The starting design was an 83-residue helical minibinder modelled against ThiS, a bacterial sulfur carrier protein.

Target sequence: MRITINGNPSDVPDGLTVAALLQHLGLHGPVAVERNREVVPRAEHSTTAVAGGDQIEIVHFVGGG

Starting binder sequence: SPEVKKRVRRLLALLEVLFESAKEEGKEKAVKVLEKIIEIIKKGLSSPDINVEEVYQKIKEVLDKYNISQMIGLERLFQRIFQ

A model of the two together, with the target as the first chain:
């Protein structure tokens, strides 16, 4: 499916949750996700589906340790 | 403007999620930096008319002080406030 991640068009596997999307992107460390201009609570990452055409904003801290 | 403050509050909510993520992962530097950033945004929101450019510049100063070259996605979220 085709989605937008931080303003960049991206092709990702179908059927991903937000949690699976983050794994697919290889993102490690502190992260926050906004889907279609709504904050996705961390407890909902594993149950929130990503759909084609979604606008995903990811903020993550690189380093910090 | 009420619309600008609404967008800043959404940004704050997202950064608070990132802060909790950093705490859960034991990332002490990230926790300290995010705590300061969140405080700067909250102080800006307490003013009758928020100066978003000033808020962003103060945040960049914190990032520079702690040698944080990458907080991916942050600049884009601030750019969206003006759009």
């Amino acid at each position: 499916m085709r989605i937008t991640i931080n303003g960049n068009p991206s092709d990702v596997p179908d059927g991903l949750t937000v949690a699976a999307l983050l794994q697919h992107l290889g993102l490690h460390g502190p992260v926050a996700v906004e889907r279609n201009r709504e904050v996705v609570p961390r407890a909902e990452h594993s149950t929130t589906a990503v759909a084609g055409g979604d606008q995903i904003e990811i903020v993550h801290f690189v380093g910090g340790g | 403007s009420p619309e600008v403050k609404k967008r800043v509050r959404r940004l704050l909510a997202l950064l608070e999620v990132l802060f909790e993520s950093a705490k859960e992962e034991g990332k002490e530097k990230a926790v300290k930096v995010l705590e300061k950033i969140i405080e700067i945004i909250k102080k800006g929101l307490s003013s009758p008319d928020i100066n978003v450019e000033e808020v962003y510049q103060k945040i960049k100063e914190v990032l520079d002080k702690y040698n944080i070259s990458q907080m991916i996605g942050l600049e884009r979220l601030f750019q969206r406030i003006f759009q």

The binder's first helix lay across the target's Pro30 to Glu34 stretch and Val59. Its second helix and a later loop gathered around target Phe61, while its fourth helix brought arginines to target Glu34 and Glu57. All structures and binding effects described here were predicted from computer models, and none was measured. Each variant was compared with the incumbent, the leading design at that point.

## Variant 1: E25Q

The predicted effect of E25Q was positive. Binder Glu25, in the first helix, had rested against target Gly29 and Pro30. Gln25 kept those contacts and added hydrogen bonds to the backbone of target His28 and Gly29. An amide can donate hydrogen bonds to backbone carbonyls, whereas a charged carboxylate cannot, which probably explains the gain. This variant became the incumbent.

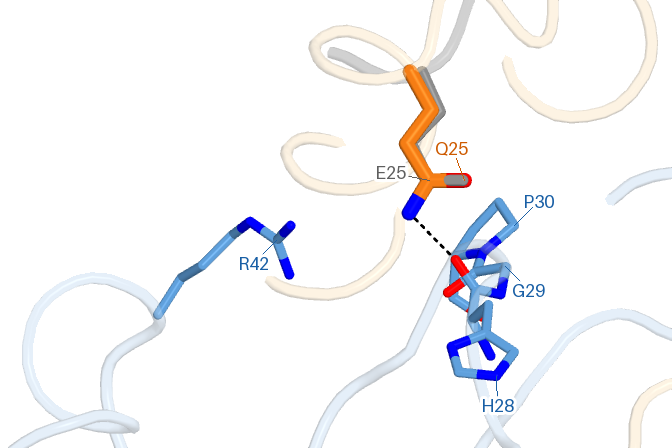
E25Q near target His28, Gly29, Pro30 and Arg42, with the old side chain in gray, the new one in orange and target residues in blue. In every panel, a dashed line is a polar contact in that particular model; the text follows the consensus of the predictions, so the two can differ.

## Variant 2: R10M and R76K

Together, R10M and R76K were computed to be unfavorable. Binder Arg10, in the first helix, had hydrogen-bonded to the backbone of target Arg37 despite their like charges; Met10 only grazed target Arg37 and Val39. In the fourth helix, Lys76 still touched target Asn6 and Glu57 but lacked Arg76's salt bridge to Glu57. Either loss could have mattered, and both substitutions were dropped.

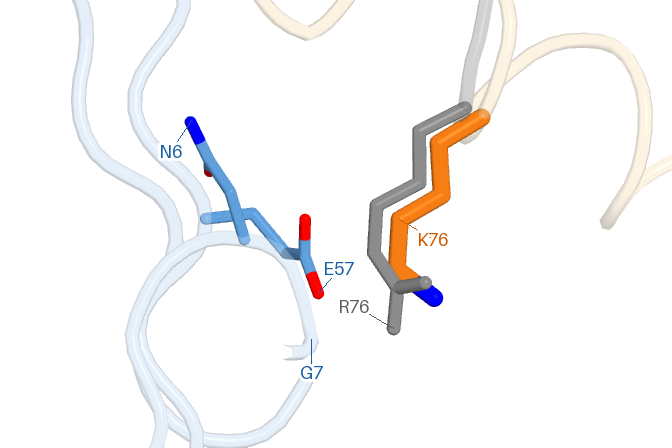
R76K beside target Asn6, Gly7 and Glu57.

## Variant 3: M71I

M71I was expected to give a stronger binder. Methionine and isoleucine at this loop position both leaned on target Phe61. Nearby, binder Ala30 gained contact and a backbone hydrogen bond with target Gly64, while binder Leu18 lost touch with Phe61 and binder Gln70 lost its backbone bond to target Val62. The stiffer, branched isoleucine may have fitted the ring better, though these mixed changes did not settle the reason. Ile71 was carried forward.

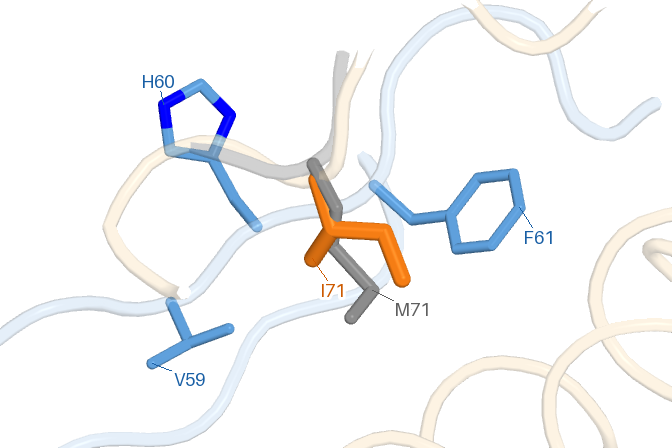
M71I with target Val59, His60 and Phe61.

## Variant 4: V17M and I68F

Combining V17M with I68F had a negative predicted effect. In the first helix, Val17 had sat on target Ala32, whereas the longer Met17 reached toward target Val39, Val40 and Pro41. Loop residue 68 met target Phe61 in either form. Binder Leu18 regained Phe61, but Leu14 lost target Val59, and Lys29 and Ala30 lost interactions with target Gly64. Extra bulk may have disturbed the fit, although neither substitution could be blamed individually. Neither was kept.

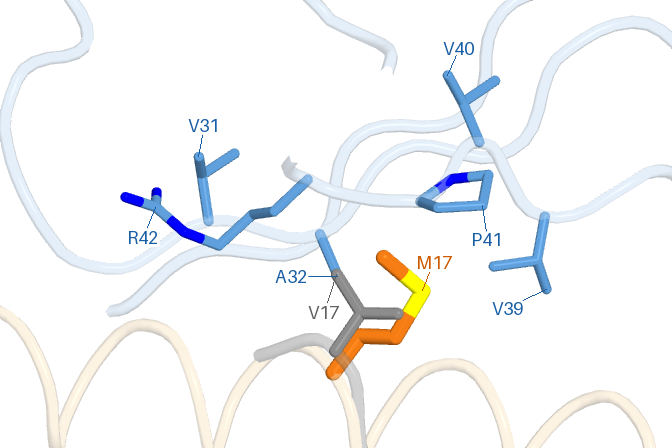
V17M among target Val31, Ala32, Val39, Val40, Pro41 and Arg42.

## Variant 5: R80K

R80K left predicted binding essentially unchanged. Binder Arg80, in the fourth helix, had formed a salt bridge with target Glu34 while lying close to the positive target Arg37. Lys80 paired with target Glu57 instead, and binder Arg10 took up Glu34. The acidic patch apparently accepted more than one arrangement of positive partners. The incumbent stayed.

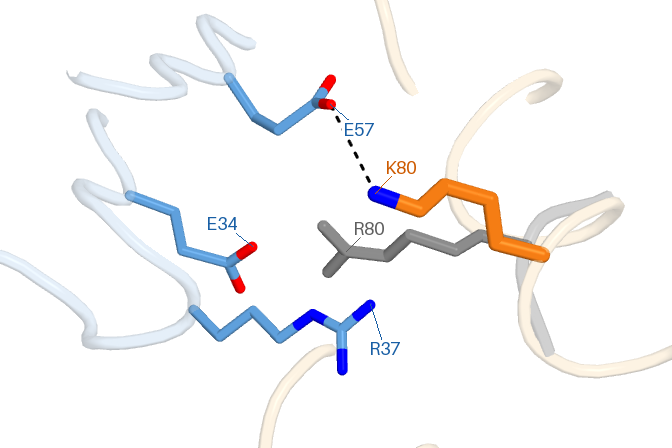
R80K near target Glu34, Arg37 and Glu57.

## Variant 6: R10E and I71M

The variant carrying R10E and I71M was expected to be a weaker binder. Replacing binder Arg10 removed a like charge near target Arg37, but Glu10 found no lasting partner. Met71 still touched target Phe61, and as it returned, binder Gln70 recovered its backbone bond to target Val62 while Ala30 let go of target Gly64. Undoing the earlier M71I gain could account for the decline, so the effect of Glu10 itself remained unclear. The pair was discarded.

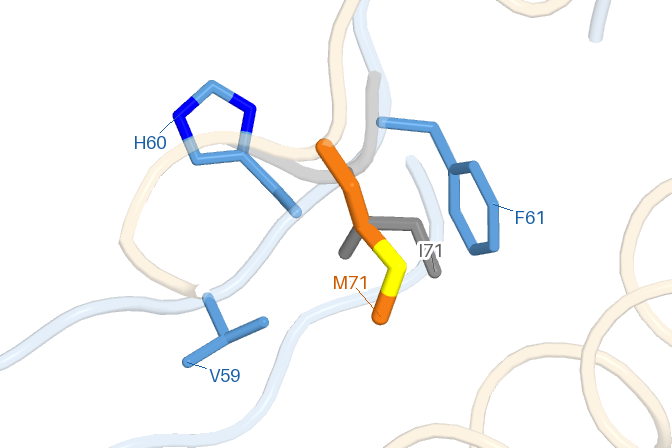
I71M beside target Val59, His60 and Phe61.

## Variant 7: I71K

I71K was computed to be strongly unfavorable. Binder Ile71 had been in contact with target Phe61, but Lys71 left the ring and merely brushed target Val62. The neighboring binder Ile72 also lost its backbone hydrogen bond to target His60. A charged amine is costly to bury, so lysine probably abandoned the hydrophobic site and unsettled the loop. Isoleucine remained.

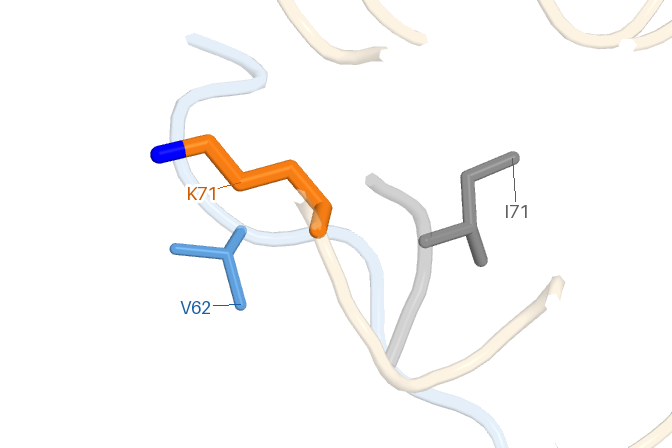
I71K near target Val62, with the old binder laid onto the new pose.

## Variant 8: R76Y

For R76Y, the predicted effect was negative. Binder Arg76 had supplied a salt bridge to target Glu57 and a hydrogen bond to the backbone of target Asn6. Tyr76 lay against both residues and target Gly7, but made neither polar interaction. Covering this surface seemed a poor exchange for pairing with its charge, and Arg76 was retained.

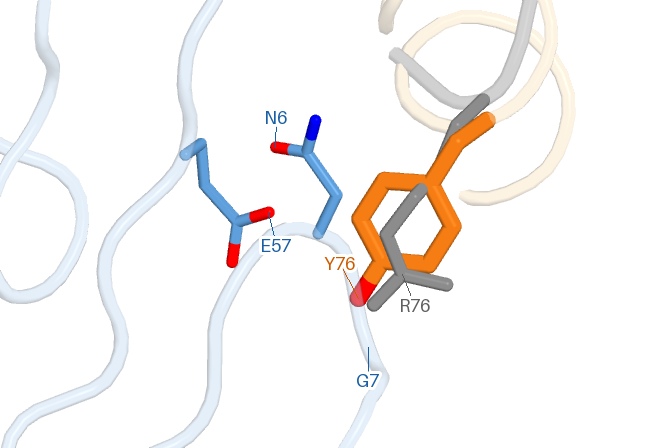
R76Y against target Asn6, Gly7 and Glu57.

## Variant 9: E24D

E24D was computed to be roughly neutral. In the first helix, the shorter Asp24 gave up Glu24's close packing against target Arg42 but preserved the salt bridge. This suggested that side-chain length mattered little as long as the charges met. The incumbent kept Glu24.

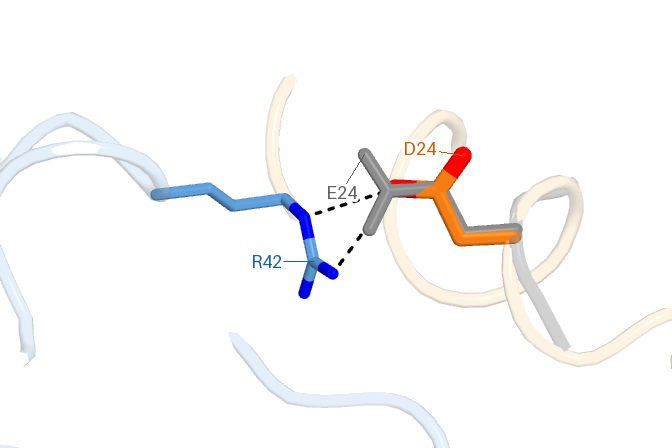
E24D facing target Arg42.

## Variant 10: L18E

A much weaker binder was expected from L18E. Leu18, in the first helix, had nestled among target Pro30, Val31 and Val59. Glu18 occupied the same site, also touched target His60 and hydrogen-bonded to the backbone of target Phe61. The added contacts probably could not repay the cost of stripping water from a carboxylate in such nonpolar surroundings. The substitution was rejected.

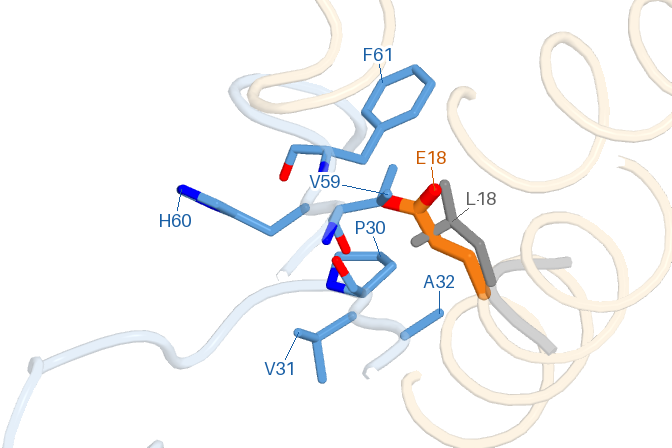
L18E among target Pro30, Val31, Ala32, Val59, His60 and Phe61.

## Variant 11: K29T

Predicted binding hardly moved with K29T. Binder Lys29, in the second helix, had touched target Gly64 and shared a backbone hydrogen bond with it. Thr29 kept the contact without the bond. Such a bond to the target's glycine-rich, presumably flexible tail may have been worth little. Lys29 stayed.

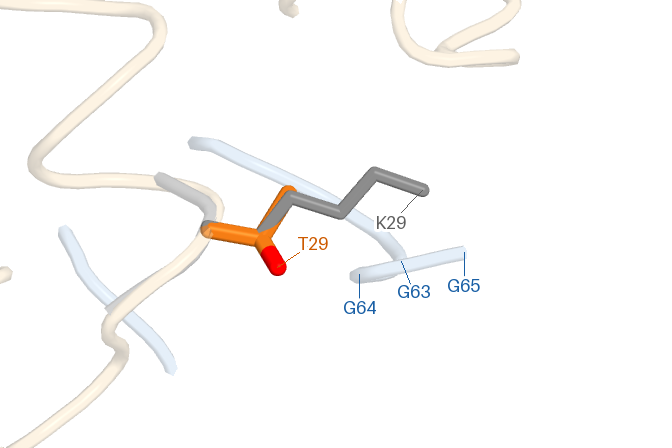
K29T alongside target Gly63, Gly64 and Gly65.

## Variant 12: A22I

The predicted effect of A22I was strongly negative. Ala22, in the first helix, had fitted against target Pro30, and Ile22 extended to target Phe61 as well. However, binder Leu18 lost target Val59, Glu24 no longer lay against target Arg42, and Gln25 lost its hydrogen bond to target His28. The larger side chain likely acted as a wedge between helix and target. Alanine was retained.

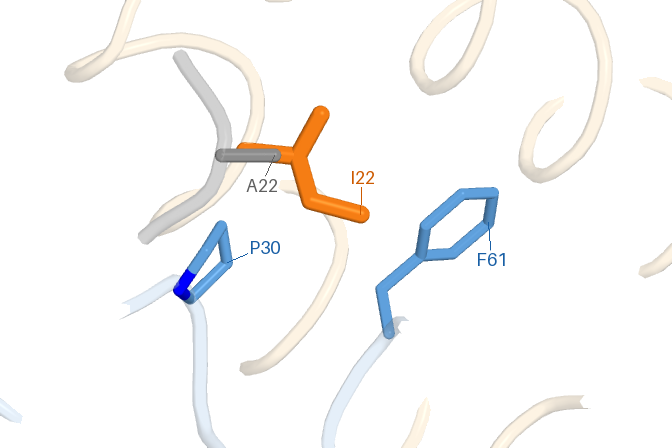
A22I next to target Pro30 and Phe61.

## Variant 13: E3I and A30E

The pairing of E3I and A30E was computed to be favorable. Binder position 3, early in the first helix, had no persistent target contact before or after. In the second helix, Glu30 kept Ala30's contact with target Phe61 but gave up its interactions with Gly64. Binder Leu18 gained Phe61 and Gln70 gained target Val62, while Lys27 and Lys29 left the target's tail and binder Val33 left Phe61. These shifts offered no clear explanation, and neither substitution was tested alone. Both entered the new incumbent.

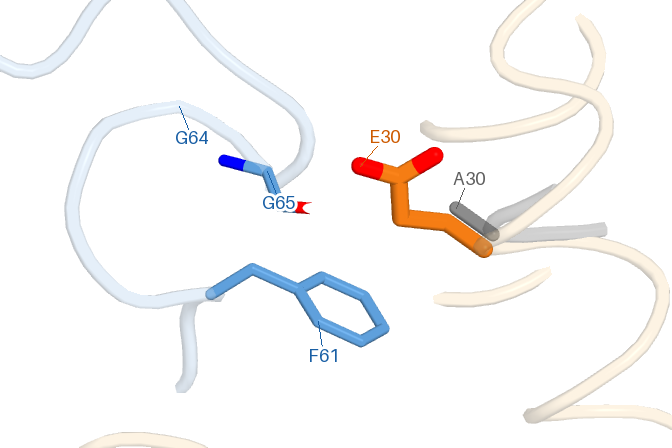
A30E with target Phe61, Gly64 and Gly65.

## Variant 14: L77T

L77T had no appreciable predicted effect. Binder Leu77, in the fourth helix, had rested on target Glu57, whereas Thr77 made only slight contact with target Val59. Meanwhile, binder Arg80 gained a salt bridge to Glu57 and Arg10 gained one to target Glu34, perhaps offsetting the lost packing. The incumbent was unchanged.

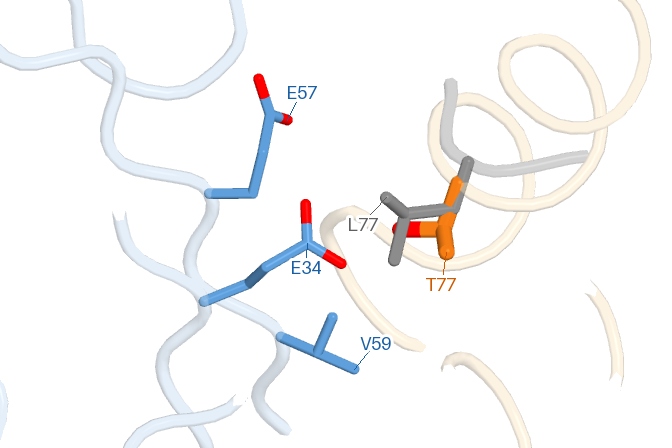
L77T near target Glu34, Glu57 and Val59.

## Variant 15: L77R

With L77R, the design was expected to be a weaker binder. Arg77 traded leucine's contact with target Glu57 for a salt bridge to target Glu34, but binder Arg80 lost its own bridge to that residue. The new arginine thus seemed to displace an existing partner while crowding an already positive region. Leu77 stayed.

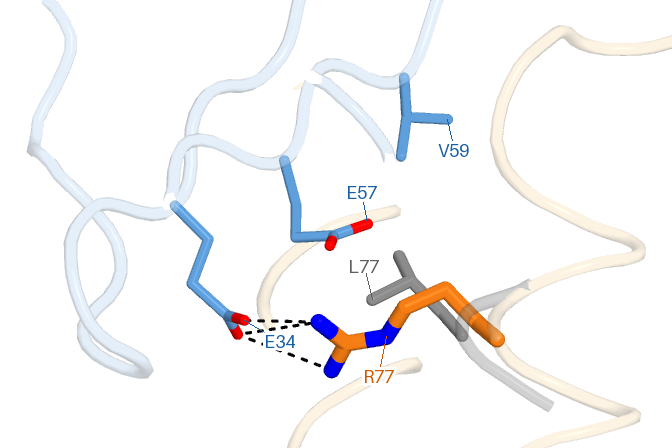
L77R with target Glu34, Glu57 and Val59.

## Variant 16: Q70A and I72V

Q70A and I72V together were computed to make little difference. In the binder loop, Ala70 formed a backbone hydrogen bond with target Val62 in place of Gln70's packing. Val72 preserved Ile72's backbone bond to target His60 and its contacts with His60 and Val62. Backbone pairing may explain why the loop tolerated these smaller side chains. Neither was adopted.

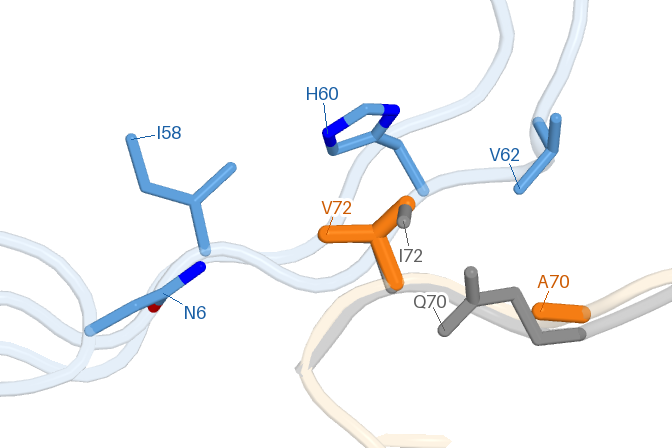
I72V and Q70A near target Asn6, Ile58, His60 and Val62.

## The resulting design

The best design overall was Variant 13, carrying E3I, E25Q, A30E and M71I. It was expected to be a far stronger binder than the starting design, and its interface was modelled with confidence.

Final binder sequence: SPIVKKRVRRLLALLEVLFESAKEQGKEKEVKVLEKIIEIIKKGLSSPDINVEEVYQKIKEVLDKYNISQIIGLERLFQRIFQ

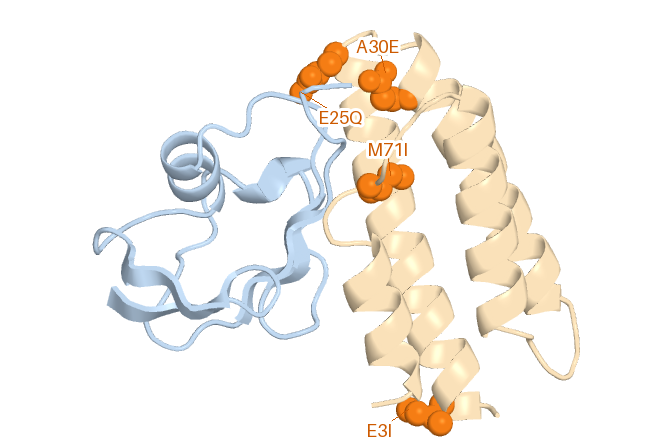
The whole final complex, with the target in pale blue, the binder in pale orange and side chains that differ from the start as orange spheres.

## What the predictions favored

The predictions favored a closely fitted hydrophobic center over target Pro30, Val31, Val59 and Phe61. On the binder, that meant leucine at 18, a small alanine at 22 and isoleucine at 71. Binder Leu14, Val17, Leu34 and Ile68 completed the nonpolar surface, though none was varied alone, and the backbone of residue 72 paired with target His60.

Around that center, the models favored a hydrogen-bond donor such as glutamine at binder position 25, facing the backbone of target His28 and Gly29, and arginine at 76 for target Glu57. Either acid served at 24 opposite target Arg42, and either arginine or lysine at 80 near target Glu34 and Glu57. Binder positions 29 and 77 tolerated threonine. Ile3 and Glu30 were supported only as a pair.

The largest predicted penalties came from placing a charge at binder position 18 or 71, or adding bulk at 22. Tyrosine at 76 and arginine at 77 were also disfavored. Against this target, a new contact was of little predicted value when it buried a charge or displaced interactions already in place.